# Nanobody edits against a Polynucleobacter phosphoribosyltransferase family protein

Target sequence: MEYGSDSLEIQQSTLPKDARVLMIDDVLATGGTLIAADKLIRNAGFTVCGAITLLEIGALNGSAILNQHGILNKSVLIS

Starting nanobody, numbered sequentially along the chain: EVQLVESGGGLVQPGGSLRLSCAASGSISRINVMAWYRQAPGKGRELVAGIILGTIIIYADSVKGRFTISRDNAKNTLYLQMNSLRPEDTAVYYCAFGLRLDLDPDEFDYWGQGTLVTVSS

Modelled complex:
């Protein structure tokens, strides 16, 4: 083992991602927090399947902004 | 500084329910990520669910609709309600708290020792 710590780090970096991740939030405003979370999740090697929110503030255009970032999204209510 | 202790694991029949708890003690700083991971025999740890920045909840696709993550700020406790359990949910479940905004298992600052969940006949 070359050794010890090196071998472990190499093993970590080569593990395939297995999980798809769904994001859930209570309010969709501009989508900025969900965009940041999407990047965080993908940087960790996961695939993001989308975002579900309870309430979308329609005037703030968050759904369109998320679509521009490739984040599938749905809201239960739109105000 | 922070110690995490999981509880609530056990043997349950398929279709059953369990509620896991993760009690945090010690000096708690600003925690940016709270998550549940699980590890089945012969496999790596996989994300189950998480809370990011105290507001965004994430679920692995394999557990969505069946598992619910929540927390109690007053008790510094993270929960995982597991419903409609299946044999493939059998694993050691770990809670993890991270000071950094990162979901890489190697980047979490605190880990519990794990609680075993067995879903069988």
């Amino acid at each position: 083992m070359e050794y010890g710590s090196d071998s472990l780090e190499i093993q970590q970096s080569t593990l395939p991602k297995d999980a798809r991740v769904l994001m859930i939030d209570d309010v969709l405003a501009t989508g900025g927090t969900l965009i940041a979370a999407d990047k965080l999740i993908r940087n960790a090697g996961f695939t993001v399947c989308g975002a579900i929110t309870l309430l979308e503030i329609g005037a703030l255009n968050g759904s369109a902004i998320l679509n521009q970032h490739g984040i599938l999204n749905k809201s239960v209510l739109i105000s | 500084e922070v110690q995490l202790v999981e509880s609530g694991g056990g043997l349950v029949q398929p279709g059953g329910s369990l509620r896991l708890s993760c009690a945090a003690s010690g000096s708690i700083s600003r925690i940016n990520v709270m998550a549940w991971y699980r590890q089945a025999p012969g496999k790596g740890r996989e994300l189950v669910a998480g809370i990011i920045l105290g507001t965004i909840i994430i679920y692995a696709d394999s557990v969505k609709g069946r598992f619910t993550i929540s927390r109690d700020n007053a008790k510094n406790t993270l929960y995982l309600q597991m419903n409609s359990l299946r044999p493939e949910d059998t694993a050691v479940y770990y809670c993890a708290f991270g000071l950094r905004l990162d979901l890489d298992p190697d980047e979490f600052d605190y880990w519990g020792q794990g609680t075993l969940v067995t879903v069988s006949s």

All structures and binding outcomes are computer predictions, not measurements.

## 1. Tyr59Phe and Leu103His

The binder is altered by Tyr59Phe in CDR2 and Leu103His in CDR3. Its predicted grip on the target is thereby loosened. Neither this mutant nor its parent, the starting design, docks reliably, so contacts cannot explain the loss. The parent stays.

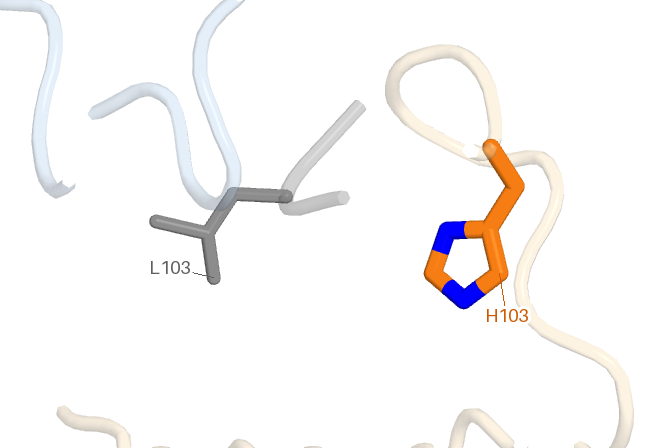
Leu103His, with no target residue close enough to draw; close-ups show old side chains in gray, new ones in orange and target residues in blue. Each close-up shows one of several predicted models, with close polar atoms joined by dashes; only those that persist from model to model count as bonds in the text.

## 2. Ile58Tyr and Asp104Leu

With Ile58Tyr in CDR2 and Asp104Leu in CDR3, the binder's modelled hold on the target loosens. The edits add an aromatic ring and remove a negative charge, but the pose remains uncertain. Both are dropped.

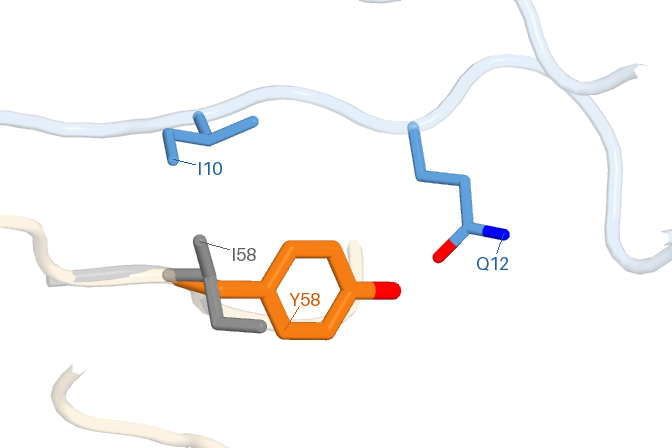
Ile58Tyr, with target Ile10 and Gln12.

## 3. Ile52Tyr and Ile58Leu

The mutant with Ile52Tyr and Ile58Leu, both in CDR2, shows diminished predicted binding. Two β-branched side chains are replaced, with no dependable interface to show which matters. The parent is kept.

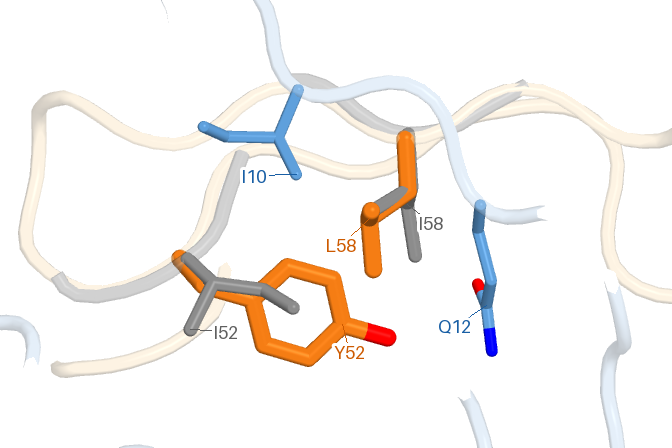
Ile52Tyr and Ile58Leu, with target Ile10 and Gln12.

## 4. Tyr59Asn and Asp102Glu

Introducing Tyr59Asn in CDR2 and Asp102Glu in CDR3 leaves predicted binding about the same. A smaller polar side chain and a longer acidic one do not settle the pose, and neither is retained.

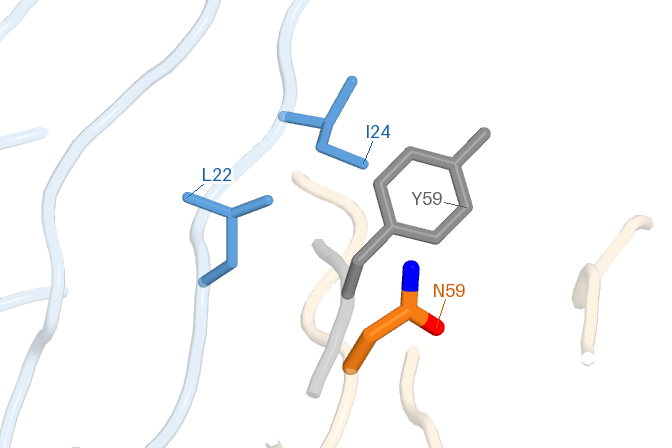
Tyr59Asn, with target Leu22 and Ile24.

## 5. Thr55Glu and Ile57Leu

The binder is altered in CDR2 by Thr55Glu and Ile57Leu. Its computed grip stays roughly as it was. The added charge and shifted side-chain branch leave the docking unresolved, and the parent stands.

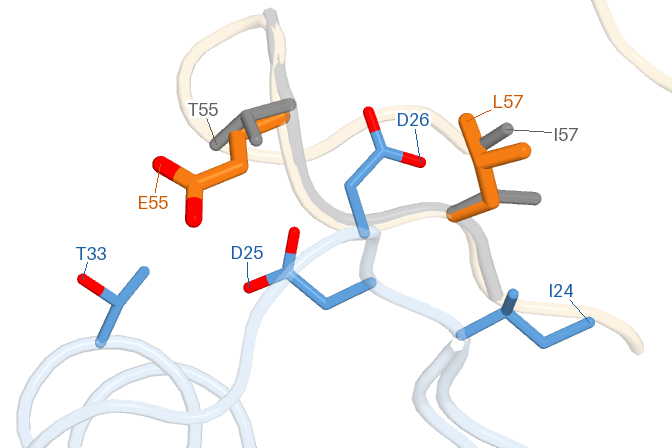
Thr55Glu and Ile57Leu, with target Ile24, Asp25, Asp26 and Thr33.

## 6. Tyr59Trp and Leu103His

With Tyr59Trp and Leu103His, the predicted hold weakens. His103 also appears in mutant 1, but it is never tested alone and no trustworthy contacts implicate it. Both edits are discarded.

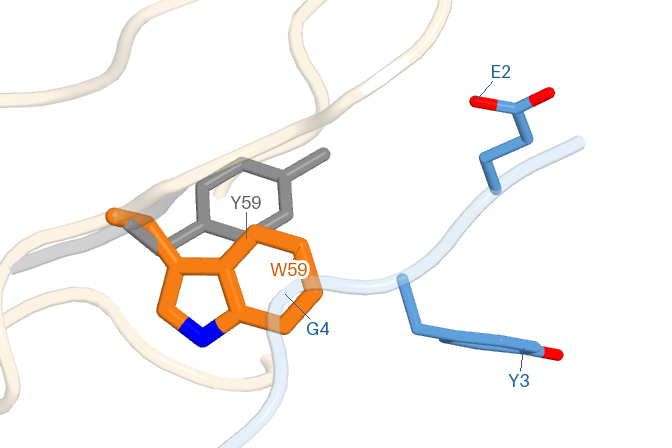
Tyr59Trp, with target Glu2, Tyr3 and Gly4.

## 7. Ile58His

The Ile58His mutant shows reduced modelled binding and is set aside. This single edit suggests that CDR2 position 58 prefers an aliphatic side chain to a polar ring, although the pose is too uncertain to show why.

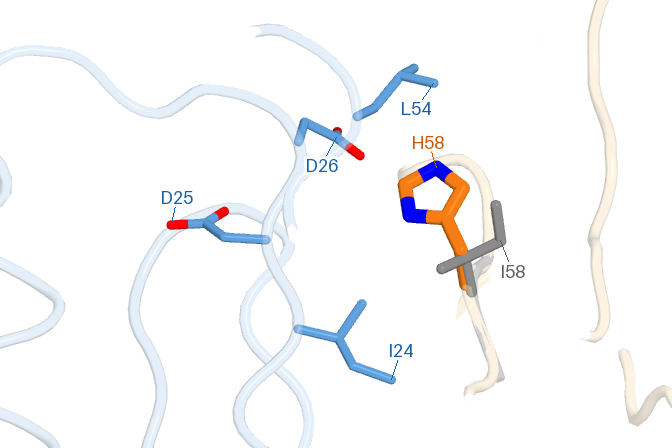
Ile58His, with target Ile24, Asp25, Asp26 and Leu54.

## 8. Tyr59Met and Leu101Val

Introducing Tyr59Met in CDR2 and Leu101Val in CDR3 leaves computed binding essentially intact. Unlike the parent, however, this mutant has a defined pose. Binder Met59 forms a backbone hydrogen bond with Leu22 in a target strand, and binder Val101 rests against Leu40 in a target helix. These contacts bring no clear advantage, so the parent remains.

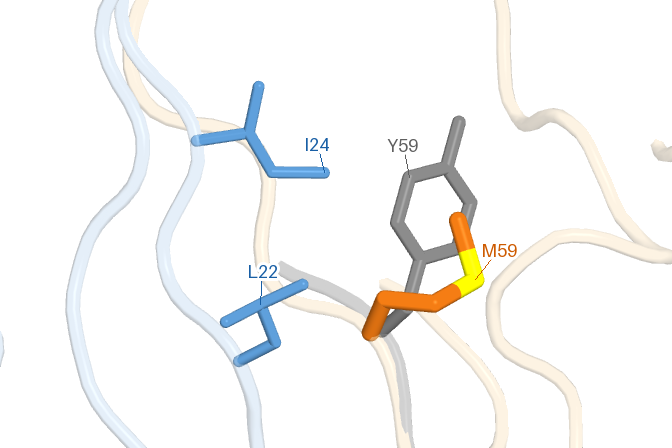
Tyr59Met, with target Leu22 and Ile24.

## 9. Tyr59Arg and Asp104Pro

The binder is altered by Tyr59Arg and Asp104Pro. Its expected grip slackens. Arginine adds positive charge to CDR2 and proline constrains CDR3, but without a credible pose neither can be blamed. The parent is kept.

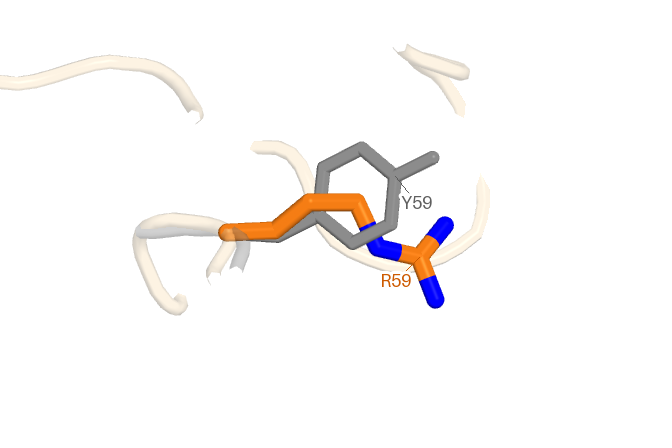
Tyr59Arg, with no target residue close enough to draw.

## 10. Thr55Val

With Thr55Val in CDR2, the modelled hold loosens. Valine has a methyl group in place of threonine's hydroxyl, so a polar group may be useful here, though no reliable contacts confirm this. Thr55 stays.

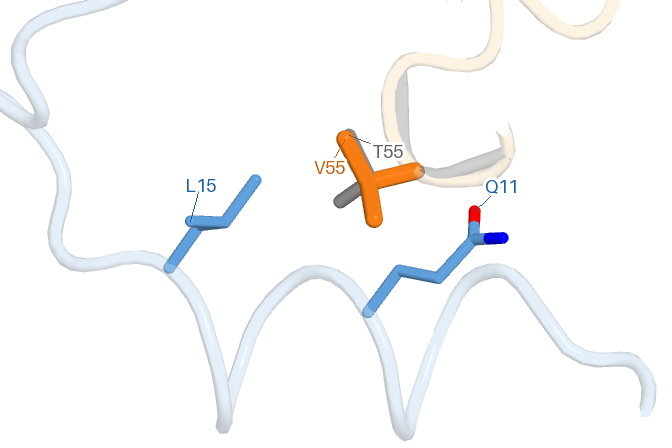
Thr55Val, with target Gln11 and Leu15.

## 11. Leu53Ile and Tyr59Ile

The mutant with Leu53Ile and Tyr59Ile, both in CDR2, shows greatly enhanced predicted binding and becomes the parent. A defined interface replaces the uncertain one. Binder Ile53 lies against Ala36, Ala37 and Leu40 of the target helix. Binder Ile59 forms a backbone hydrogen bond with target Leu22 and also packs against it.

Isoleucine is hydrophobic and favors extended backbones, which plausibly suits pairing with a nonpolar strand. Met59 made the same hydrogen bond without a gain, so that bond alone seems insufficient. The contributions of the two edits cannot be separated.

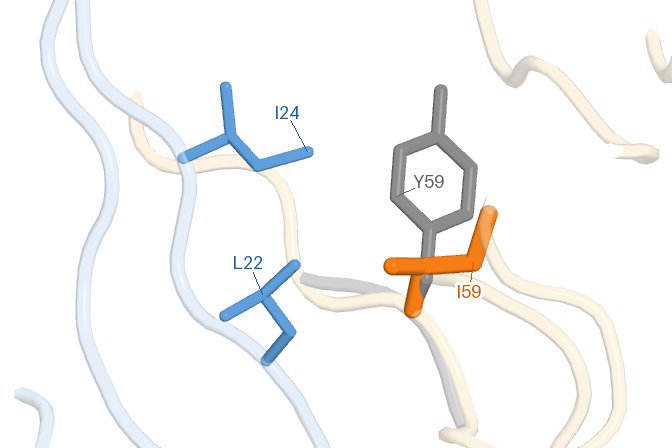
Tyr59Ile, with target Leu22 and Ile24.

## 12. Ile57Phe

Introducing Ile57Phe in CDR2 lowers predicted binding, and the edit is dropped. The backbone hydrogen bond to target Ile24 survives, but packing against that residue is lost. Binder Ile58 gains contact with target Met23, while binder Ile52 loses target Ala37 and binder Ile53 loses Ala36 and Ala37. The bulky ring may shift CDR2 away from the helix.

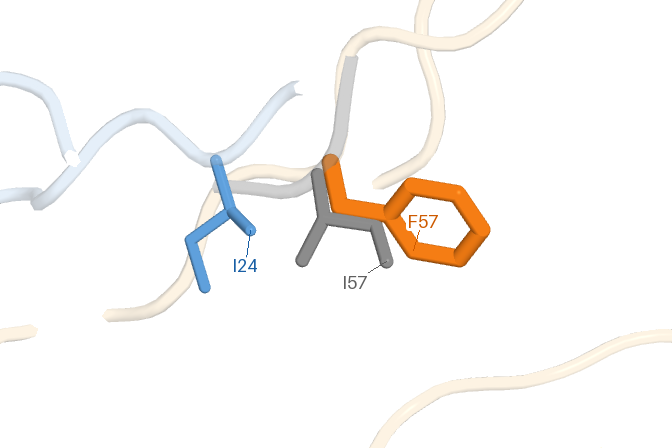
Ile57Phe, with target Ile24.

## 13. Leu103Ile

The binder is altered by Leu103Ile in CDR3. Its predicted grip is thereby tightened, and this mutant becomes the parent. Leu103 contacts target Ile41 and Phe46, whereas Ile103 keeps these and also reaches Leu40 and Ala44. Binder Ile58 gains contact with target Val21 as well. Since the two isomers are similar in size and hydrophobicity, the gain probably reflects a better shape match to the nonpolar end of the helix.

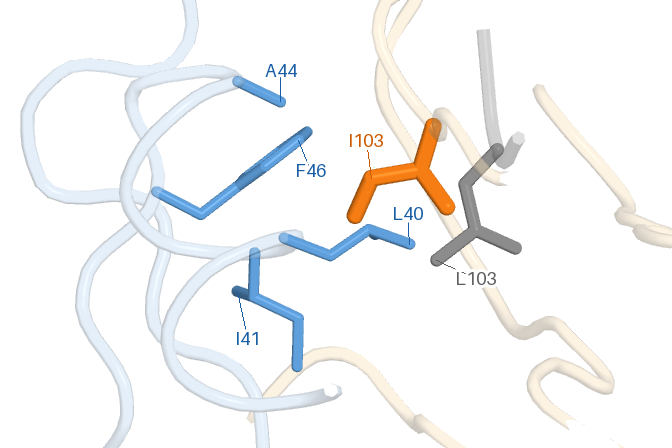
Leu103Ile, with target Leu40, Ile41, Ala44 and Phe46.

## 14. Ile52Val

With Ile52Val in CDR2, the computed hold is about the same. The shorter side chain gives up target Ala37 and Ile41 for Leu40, which binder Ile53 now also contacts. This hydrophobic patch appears to tolerate modest repacking. The parent keeps Ile52.

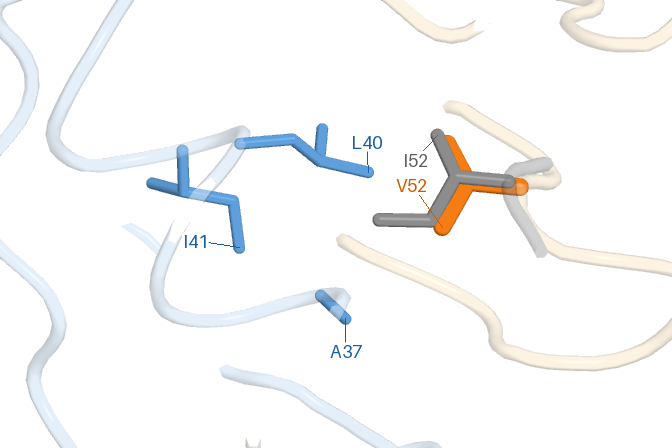
Ile52Val, with target Ala37, Leu40 and Ile41.

## 15. Ile57Val and Asp102Leu

The mutant with Ile57Val and Asp102Leu shows sharply diminished predicted binding. In the parent, Ile57 packs against target Ile24 and hydrogen-bonds to its backbone, while Asp102 only grazes target Leu40 and Ala44. The mutant no longer docks reliably. Either the shorter CDR2 side chain or the lost CDR3 charge could be responsible, and both edits are discarded.

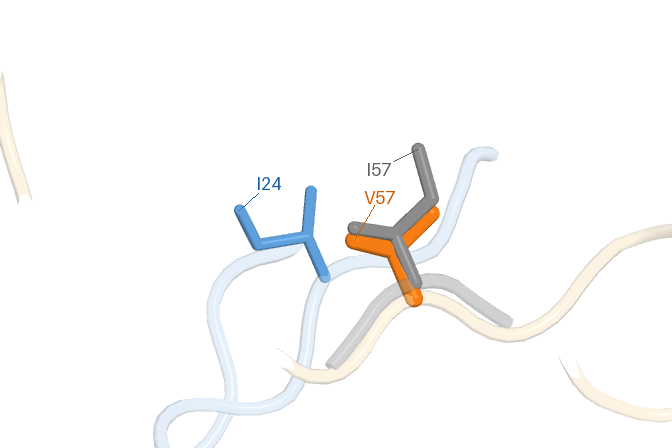
Ile57Val, with target Ile24.

## 16. Ile53His and Ile59Trp

Introducing Ile53His and Ile59Trp greatly lowers modelled binding, and the parent stands. The pose becomes uncertain, so binder position 53 has no dependable contact with target Ala36 and Ala37, nor position 59 with target Leu22. A polar ring may suit the nonpolar helix poorly, and tryptophan may be too large beside the strand, but neither edit is tested alone.

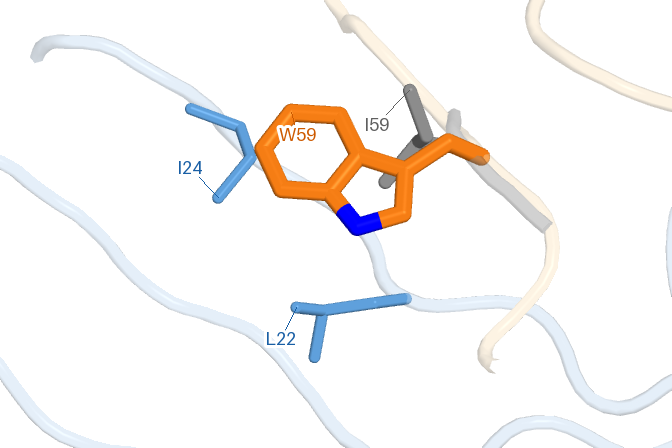
Ile59Trp, with target Leu22 and Ile24.

## 17. Ile57Leu and Leu101Gln

The binder is altered by Ile57Leu in CDR2 and Leu101Gln in CDR3. Its predicted grip tightens, and both edits are carried forward. Leu57 keeps the backbone hydrogen bond to target Ile24 but loses the packing against it. Gln101 only brushes target Leu40, which Leu101 lay against, while binder Ile53 gains contact with Leu40.

These contacts do not readily explain the gain, and neither edit can be credited alone. Because Leu57 and Phe57 both lose the Ile24 packing, that loss by itself is unlikely to explain mutant 12.

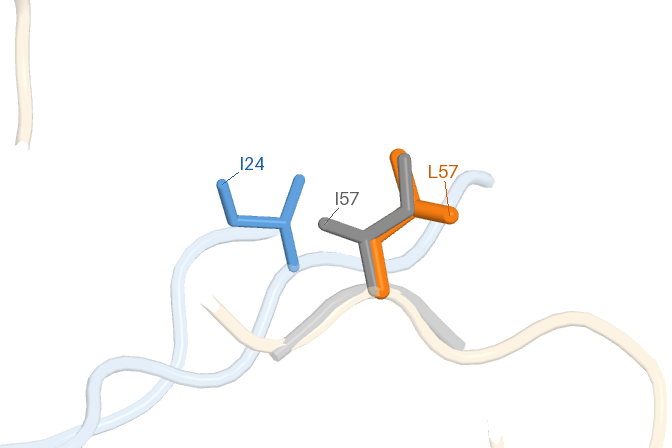
Ile57Leu, with target Ile24.

## The final design

Mutant 17 is the best design overall, combining Leu53Ile, Ile57Leu, Tyr59Ile, Leu101Gln and Leu103Ile. It has a confidently modelled interface and is predicted to bind far better than the starting nanobody.

Final sequence: EVQLVESGGGLVQPGGSLRLSCAASGSISRINVMAWYRQAPGKGRELVAGIIIGTILIIADSVKGRFTISRDNAKNTLYLQMNSLRPEDTAVYYCAFGLRQDIDPDEFDYWGQGTLVTVSS

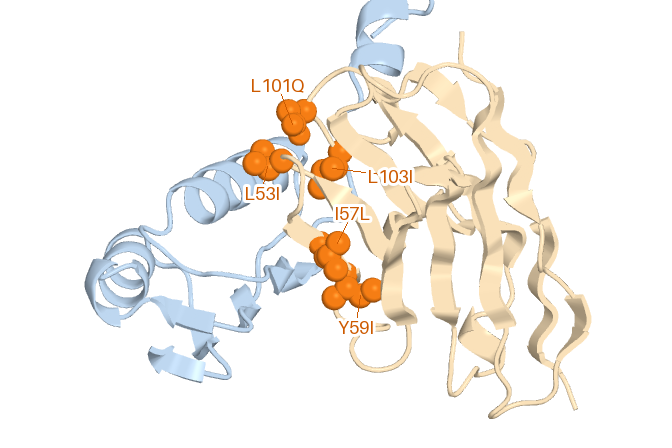
The whole final complex, with the target in pale blue, the binder in pale orange and side chains that differ from the start as orange spheres.

## What the predictions favor

The predictions favor a binder that pairs CDR2 with the target's Val21–Asp25 strand and covers the neighboring helix with aliphatic side chains. Along the strand, binder Leu57 and Ile59 form backbone hydrogen bonds with target Ile24 and Leu22, respectively, and binder Ile58 lies against target Val21 and Met23. Isoleucine is favored at 58 and 59, and leucine or isoleucine at 57.

On the helix, binder Ile52 contacts target Ala37 and Ile41, though valine serves about as well. Binder Ile53 covers target Thr33, Ala36, Ala37 and Leu40, and binder Ile56 meets target Asp25, Thr33, Leu34 and Ala37. In CDR3, isoleucine is preferred to leucine at 103, against target Leu40, Ile41, Ala44 and Phe46. Binder position 101 accepts polar glutamine.

At the edges, framework Asp61 forms a salt bridge and a backbone hydrogen bond with target Arg20 and contacts Cys49, which suggests keeping an acid there. Framework Leu47 meets target Phe46, and binder Asp104 and Pro105 meet target Leu15.

Single edits argue against Phe57 and, in the poorly docked starting design, against His58 and Val55. More broadly, every mutant that introduces an aromatic or histidine ring is predicted to bind less well, although most of these carry a second edit. Branched aliphatic side chains are the safer choice for the core of this interface.